Reading the interface of a minibinder for UbiX

The starting design is a helical minibinder of 87 residues, modelled against the flavin prenyltransferase UbiX from Bacillota.

Target sequence: MKKYIIGITGASGSIYAVRLIEELIKRNCEVYLVATDNGKKVFEYELKYQFNDWVDNLNSKNNRIKICNIDDMFFSIASGSFKTDGMIILPCSMATIAKLAAGIADNLLIRAGDVMLKEKRKLILVPRETPLSSIHLKNMLTLSELNVTIIPPMPAFYNHPSSIEDIVNGTVGRILESLEIENNLYYKWKGNK

Starting binder sequence: GDEEARAKFSELMDYVEEMHEKKMPGSPELAMAKEANRLFRENSKTEREVKNNLKIYIFFVLDSGILGKMTKEEFDRLLELVDKVFS

Modelled complex:
């Protein structure tokens, strides 16, 4: 059974997290879900429902989502000995990127990301922040040097999506492909031939 | 190879800077494009680094607002240069 850590931070794009988690649950994956306080606030503001109610609903059938208290530095995902198949931070704030790039693991979410770096495990960041500063770019380039995958949530550069759902699915498909998970949500950057 | 990947990325970055000079002369956006290009050149030495950093660079290009100021011909040229880096 595949195990993924999902981090939700205080940036716009909460629907991308919902859709990714739905696709992972559909594929019988275990999800270790950790969210910042701001991440939960943005989630509830954008989606107009409560974070905990959403998790309870998804867990009603097979209990695949394990909620990780962001303040509990003794939780399993804080340890390199707890093996996972990858971590995705979605949406990923620039503050989160800065803490990762600087090695400031002051909560469980950042600690789990730091473990992924130290263990050379798959770490995917889906940032959403405008306007970008040179500090933001430098921090992202630092993490890219450490083989972190950065996938911005954006309209298809090549494709003409016909709905908001198409845009969201496209980004989720790129994430799934980066995790080596087969899917038909992804429009390849160069696959339009 | 690495040298070819850097050359293709540099051509793309030069074009993006050219568009900023043409559409936003003397602007903070132009200054930021120049700084971005410096950072990406410094941090993109291997083919792998170029391809990984291209995704971040495209994020910068979208965020900059330059696409909204480009003609269709200019945008098509941009896409050609992006495709070259991926190849």
């Amino acid at each position: 059974m595949k195990k993924y850590i999902i981090g939700i931070t205080g940036a716009s794009g909460s629907i991308y997290a919902v859709r990714l988690i739905e696709e992972l649950i559909k594929r019988n994956c275990e999800v270790y879900l950790v969210a910042t306080d701001n991440g939960k606030k943005v989630f509830e503001y954008e989606l107009k429902y409560q974070f905990n109610d959403w998790v309870d609903n998804l867990n009603s059938k097979n209990n695949r989502i394990k909620i990780c208290n962001i303040d509990d530095m003794f939780f399993s995902i804080a340890s390199g000995s707890f093996k996972t198949d990858g971590m995705i931070i979605l949406p990923c704030s620039m503050a989160t990127i800065a803490k990762l790039a600087a090695g400031i693991a002051d909560n469980l979410l950042i600690r789990a990301g730091d473990v992924m770096l130290k263990e050379k495990r798959k770490l995917i960041l889906v940032p959403r922040e405008t306007p970008l500063s040179s500090i933001h770019l430098k921090n992202m380039l630092t993490l890219s040097e450490l083989n972190v995958t950065i996938i911005p949530p954006m309209p298809a550069f090549y494709n003409h999506p016909s709905s908001i759902e198409d845009i969201v699915n496209g980004t989720v498909g790129r994430i799934l492909e980066s995790l080596e998970i087969e899917n038909n949500l992804y429009y390849k950057w160069k696959g339009n031939k | 190879g690495d040298e070819e990947a850097r050359a293709k990325f540099s051509e793309l970055m030069d074009y993006v800077e050219e568009m900023h000079e043409k559409k936003m002369p003397g602007s903070p956006e132009l200054a930021m494009a120049k700084e971005a290009n410096r950072l990406f050149r410094e941090n993109s030495k291997t083919e792998r680094e170029v391809k990984n950093n291209l995704k971040i660079y495209i994020f910068f290009v979208l965020d900059s607002g330059i696409l909204g100021k480009m003609t269709k011909e200019e945008f098509d040229r941009l896409l050609e240069l992006v495709d070259k880096v991926f190849s």

Binder helix 3 runs through the middle of the interface. Its Ile56 and Phe59 lie in a hydrophobic patch formed by the target's Pro127, Leu132, Met140, Ile150 and Pro152, and its Asp63 hydrogen-bonds to the backbone of target Leu132. On one side, binder helix 2 covers the target helix bearing Leu137 and Leu141. On the other, helix 4 meets the target loop around Phe157 and Tyr158. All structures and binding effects here come from computation, not from measurement.

1. What happens on mutating binder phenylalanine 60 to isoleucine? Predicted affinity decreases sharply from that of the starting design. Phe60, on helix 3, rests against target Leu137, and with isoleucine there the binder cannot be placed reliably. Both side chains are hydrophobic, so the site probably depends on the reach or flat shape of the ring.

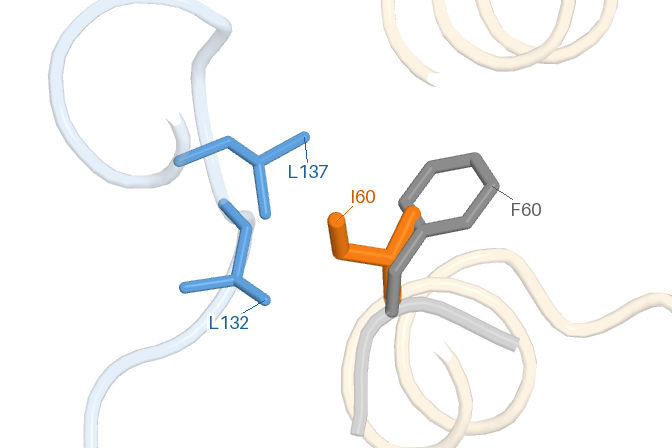
Phenylalanine 60 to isoleucine is overlaid on the earlier pose, with the old side chain gray, the new one orange and target Leu132 and Leu137 blue. Only one of the repeated predictions is pictured each time, with dashes for its possible hydrogen bonds; the description keeps to bonds found in a majority of the models.

2. How does the binder fare with phenylalanine 59 to histidine, phenylalanine 60 to methionine and leucine 79 to methionine? It scores below the starting design. His59 keeps the target's Leu132 and Pro152 but loses Pro127 and Met140. Met60 still meets target Leu137, and Met79, on helix 4, adds target Trp189 to its neighbours. Elsewhere, binder Phe40 leaves target Leu137, and binder Asp83 loses its hydrogen bond to target Tyr158. A smaller, more polar ring may suit the central patch poorly, though the three effects cannot be separated.

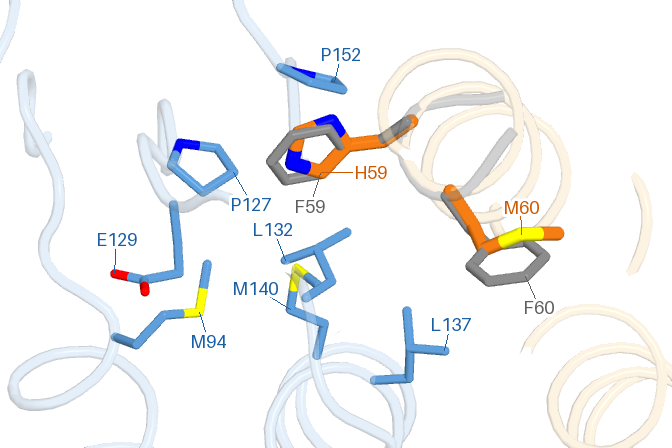
Phenylalanine 59 to histidine and phenylalanine 60 to methionine appear with target Pro127, Leu132, Leu137, Met140 and Pro152.

3. What follows from methionine 32 to leucine, phenylalanine 40 to tyrosine and isoleucine 56 to lysine in the binder? The set is predicted to diminish binding greatly, and it yields no dependable pose. In the starting design, Met32 and Phe40 of helix 2 both touch target Leu137, while Ile56 lies against target Met140 and Ile150. Burying a charged lysine there is a plausible cause, but the other mutations may contribute.

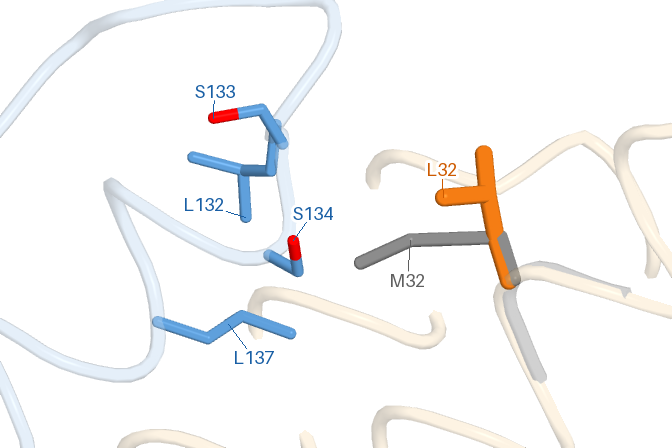
Methionine 32 to leucine is overlaid on the earlier pose beside target Leu132, Ser133, Ser134 and Leu137.

4. What is the effect of leucine 67 to proline, in a binder loop? This variant scores far below the starting design. Leu67 only grazes target Phe157, yet the proline variant has no trustworthy placement. So slight a contact does not explain the loss. Proline restricts the backbone and may distort the link between helices 3 and 4.

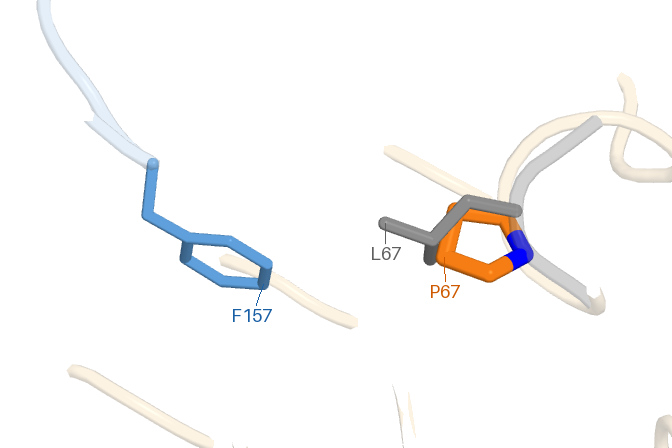
Leucine 67 to proline is overlaid on the earlier pose near target Phe157.

5. Where do phenylalanine 59 to arginine, aspartate 63 to valine and phenylalanine 86 to tyrosine leave the binder? They are expected to reduce affinity severely, and the pose becomes uncertain. Arginine brings a charge to the hydrophobic site of Phe59, and valine cannot reproduce the hydrogen bond from Asp63 to the backbone of target Leu132. Either seems a likelier cause than the change at Phe86, which has no steady target contact in the starting design.

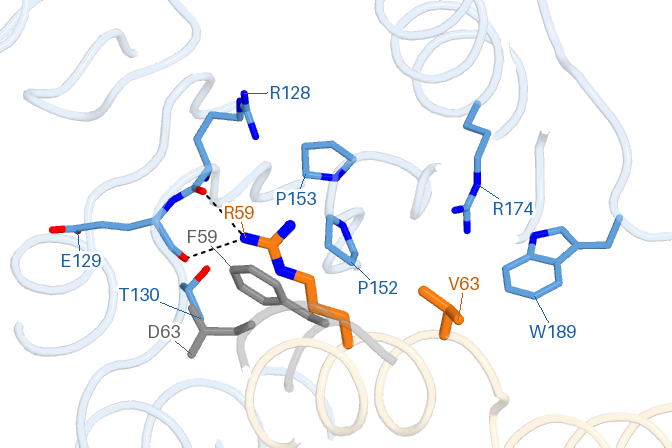
Phenylalanine 59 to arginine and aspartate 63 to valine are shown with target residues including Glu129, Thr130, Pro152 and Arg174.

6. How does a binder with asparagine 53 to histidine, isoleucine 56 to valine and aspartate 83 to serine compare? It is far inferior to the starting design by the score, with no reliable pose. Originally, Asn53 touches target Leu141 and hydrogen-bonds to target Ser144, and Asp83 bonds to target Tyr158. The mutations may disturb both bonds while shortening the side chain that reaches target Met140 and Ile150.

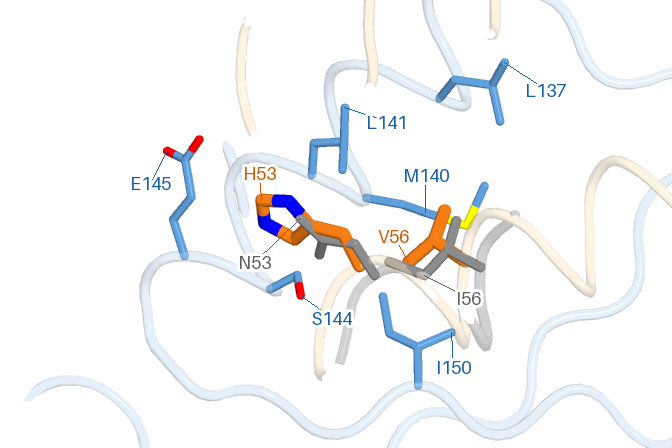
Isoleucine 56 to valine and asparagine 53 to histidine appear with target Met140, Leu141, Ser144 and Ile150.

7. What does leucine 39 to tryptophan do on binder helix 2? Predicted affinity decreases. Leu39 lightly brushes the target's Ser134, Leu137 and Leu141, and the tryptophan variant cannot be positioned with confidence. The space beside this target helix may be too narrow for a double ring.

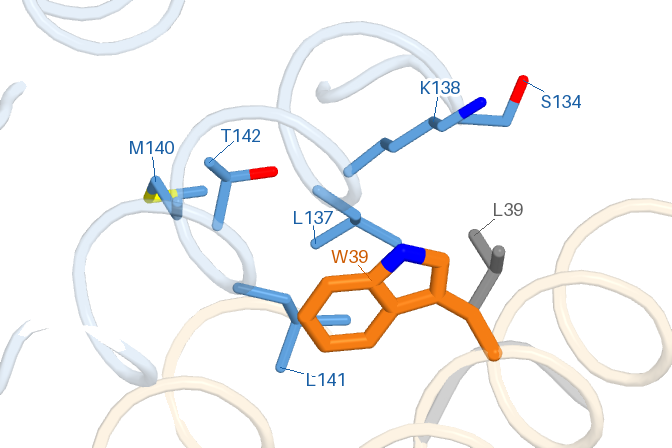
Leucine 39 to tryptophan is overlaid on the earlier pose beside target Ser134, Leu137, Lys138 and Leu141.

8. What comes of alanine 36 to lysine, isoleucine 58 to tyrosine and aspartate 83 to phenylalanine in the binder? The variant scores far below the starting design, which remains the best design so far. Before mutation, Ala36 sits close to target Leu137, Ile58 meets target Met154 and Phe157, and Asp83 bonds to target Tyr158. Each replacement is larger, so crowding is possible, but there is no credible new pose to confirm it.

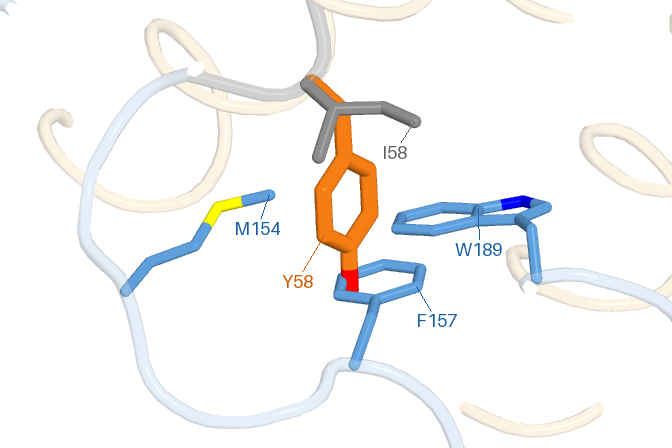
Isoleucine 58 to tyrosine is overlaid on the earlier pose with target Met154, Phe157 and Trp189.

9. What is the effect of lysine 55 to aspartate, on binder helix 3? It is predicted to boost binding greatly, and the variant becomes the best design so far. Lys55 only skims the target's Thr149, Ile150 and Pro152. Asp55 forms a salt bridge with target Arg174, hydrogen-bonds to target Tyr158 and lies against target Met154. Binder Asp63 also gains a hydrogen bond to target Thr130, while binder Asp83 loses its own to Tyr158. The likely reason for the gain is that the arginine now faces an opposite charge.

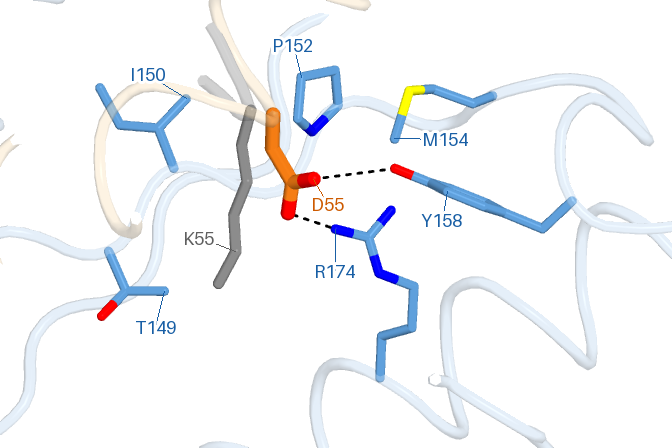
Lysine 55 to aspartate is shown with target Thr149, Ile150, Pro152, Met154, Tyr158 and Arg174.

10. How does this new binder respond to methionine 32 to asparagine, aspartate 55 to isoleucine and phenylalanine 86 to leucine? Predicted affinity decreases steeply, so none is kept. Ile55 touches target Pro152 and Arg174 but makes neither the salt bridge nor the hydrogen bond. Asn32 gives up the target's Ser133, Ser134 and Leu137. Leu86 retains only target Trp189, where Phe86 in this design also reaches target Tyr158 and Lys188. The result fits a need for negative charge at position 55, although all three mutations may share the cost.

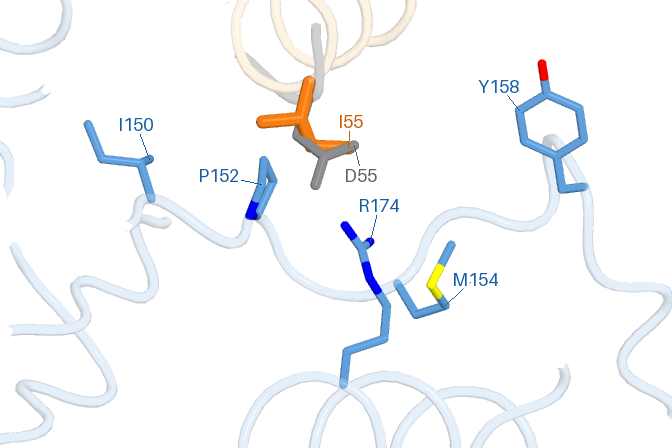
Aspartate 55 to isoleucine is shown with target Ile150, Pro152, Met154, Tyr158 and Arg174.

11. What happens with leucine 62 to glutamate, on binder helix 3? The mutation is expected to enhance affinity and is carried forward. Leu62 rests on target Met154 and Phe157, whereas Glu62 makes only glancing contact along the target loop from Pro153 to Phe157. Binder Phe75 also loses touch with Phe157. These contacts do not account for the gain, though a polar side chain may be better suited to the loop's exposed backbone.

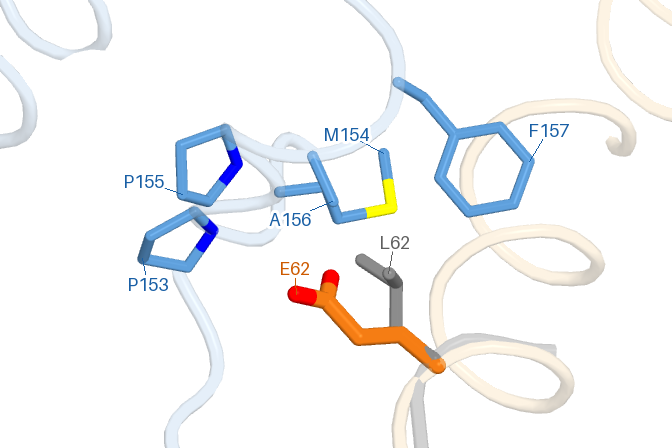
Leucine 62 to glutamate appears beside target Pro153, Met154, Pro155, Ala156 and Phe157.

12. What results from asparagine 43 to alanine, glutamate 49 to leucine and phenylalanine 86 to arginine in the binder? The variant scores above the best design so far, and all three mutations are kept. Ala43 preserves the contact with target Leu141, and Leu49 edges up to target Ser144 and Glu145, where Glu49 has no steady contact. Arg86 lies against target Trp189, though near the like charge of target Arg174. Binder Asn52 gains hydrogen bonds to target Ser144 and the backbone of target Val148. Removing an acid near Glu145 might let helix 3 settle closer, but no mutation can be credited alone.

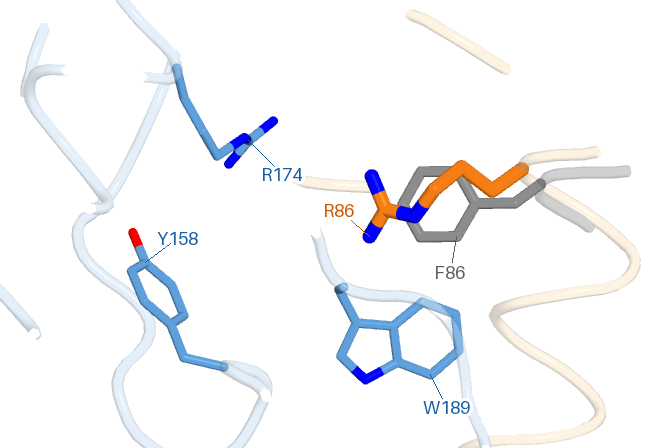
Phenylalanine 86 to arginine is shown with target Tyr158, Arg174 and Trp189.

13. How does the binder fare with serine 10 to aspartate, asparagine 52 to arginine and phenylalanine 59 to tryptophan? It scores about level with the best design so far, which stays in place. Trp59 keeps the neighbours of Phe59 and adds target Glu129 and Pro153. Arg52 bonds to the target backbone at Ser144, Asn147 and Val148 but loses the bond to the serine side chain, and position 10 stays clear of the target. Binder Asp55 and Ile58 both lose target Met154, so gains and losses may cancel.

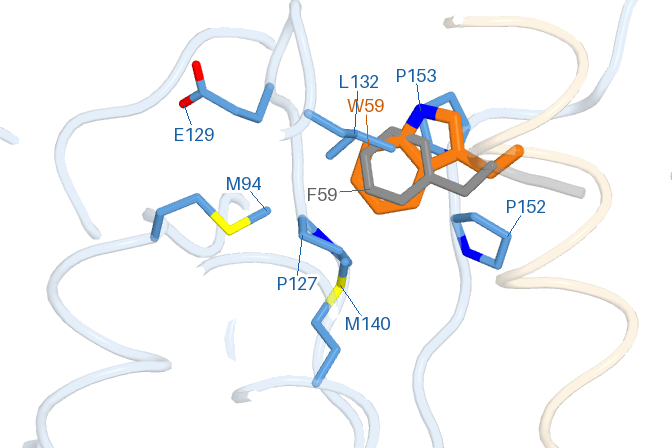
Phenylalanine 59 to tryptophan appears among target Met94, Pro127, Glu129, Leu132, Met140, Pro152 and Pro153.

14. What does glutamate 35 to lysine do on binder helix 2? Predicted affinity is essentially unchanged, and Glu35 stays. Lysine makes fuller contact with target Ser134 than glutamate does, but neither forms a salt bridge with the target. That may be why reversing the charge matters so little here.

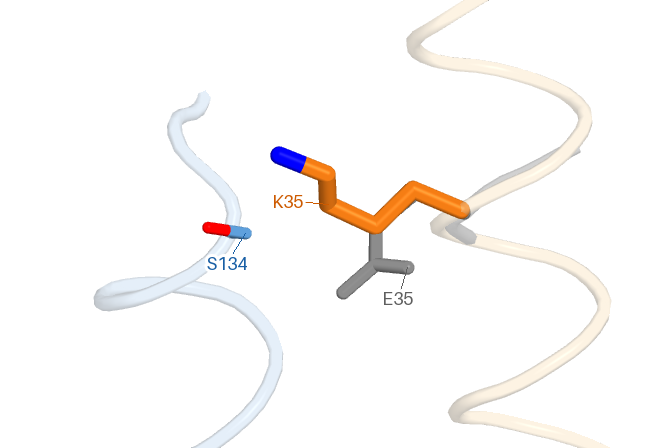
Glutamate 35 to lysine is shown next to target Ser134.

15. What follows from valine 82 to methionine, on binder helix 4? The variant is neither superior nor inferior by the score and is not adopted. Val82 touches target Trp189, while Met82 reaches target Phe157 instead. One aromatic neighbour is apparently worth about as much as the other.

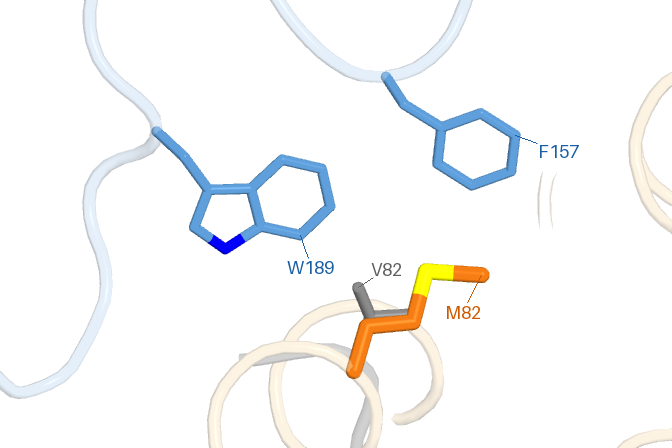
Valine 82 to methionine is shown with target Phe157 and Trp189.

16. Where do isoleucine 58 to leucine, glutamate 62 to aspartate and valine 82 to isoleucine leave the binder? Expected affinity holds about steady, and none is carried forward. Leu58 keeps target Met154 and Phe157, and Ile82 trades target Trp189 for Phe157. In the best design so far, Glu62 hydrogen-bonds to the backbone of target Ala156, whereas the shorter Asp62 only brushes that loop. Either the bond contributes little or the other mutations offset its loss.

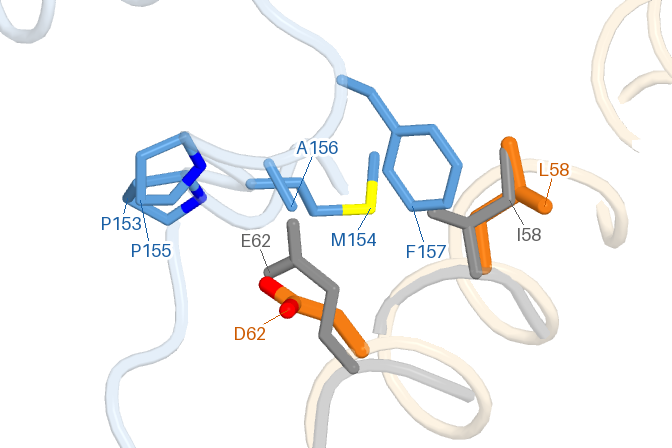
Glutamate 62 to aspartate and isoleucine 58 to leucine appear beside target Pro153 through Phe157.

17. What is the effect of methionine 32 to tryptophan, on binder helix 2? Predicted binding is about the same, so Met32 remains. Both side chains lie against the target's Ser133, Ser134 and Leu137, suggesting room for bulk but no reward for it. Binder Glu62 loses its bond to target Ala156, another hint that this bond is not decisive.

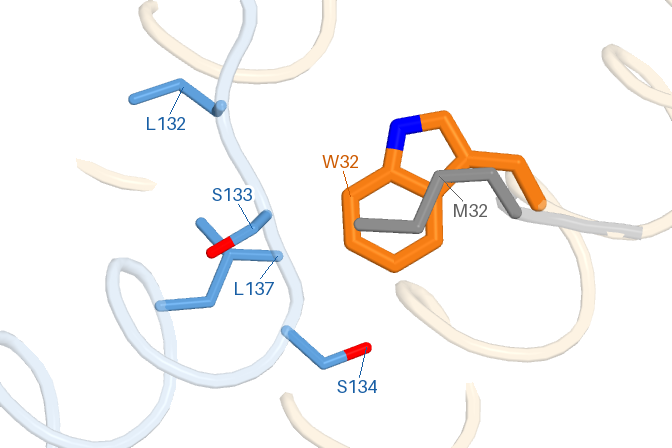
Methionine 32 to tryptophan is shown with target Leu132, Ser133, Ser134 and Leu137.

The best design overall comes from trial 12. It carries asparagine 43 to alanine, glutamate 49 to leucine, lysine 55 to aspartate, leucine 62 to glutamate and phenylalanine 86 to arginine. It scores far above the starting design, and its interface is predicted with confidence.

Final binder sequence: GDEEARAKFSELMDYVEEMHEKKMPGSPELAMAKEANRLFREASKTERLVKNNLDIYIFFVEDSGILGKMTKEEFDRLLELVDKVRS

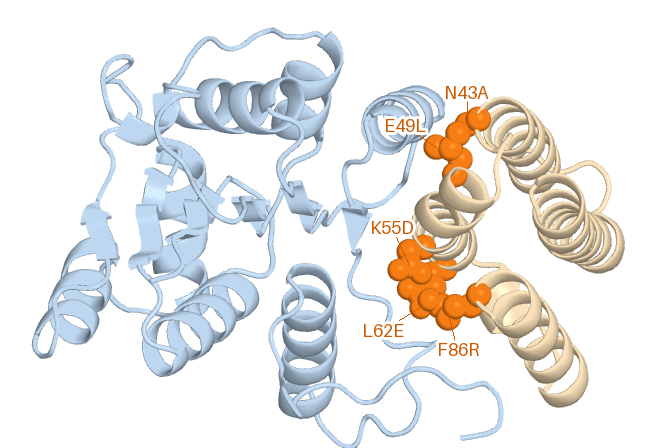
The whole final complex shows the target in pale blue and the binder in pale orange, with side chains that differ from the start as orange spheres.

Against this target, the predictions favor a binder whose helix 3 combines a hydrophobic centre with well-placed polar groups. The centre uses Ile56 against target Met140 and Ile150, an aliphatic residue at 58 against target Met154 and Phe157, a large aromatic ring at 59 and phenylalanine at 60 against target Leu137. The clearest single gain comes from aspartate at 55, opposite target Arg174, and glutamate is preferred to leucine at 62. Binder Asn52 and Asn53 hydrogen-bond to target Ser144, and binder Asp63 to target Thr130 and the Leu132 backbone.

On the flanks, the favored design keeps binder Met32, Leu39 and Phe40 along the target helix bearing Leu137, and binder Leu79 and Val82 by the target's Phe157 and Trp189. Binder positions 32, 35 and 82 allow some variation. The predictions argue against isoleucine at 60, tryptophan at 39, proline at 67 and lysine at 55. They also disfavor charged or polar side chains at 56 and 59, though that evidence comes only from combined mutations.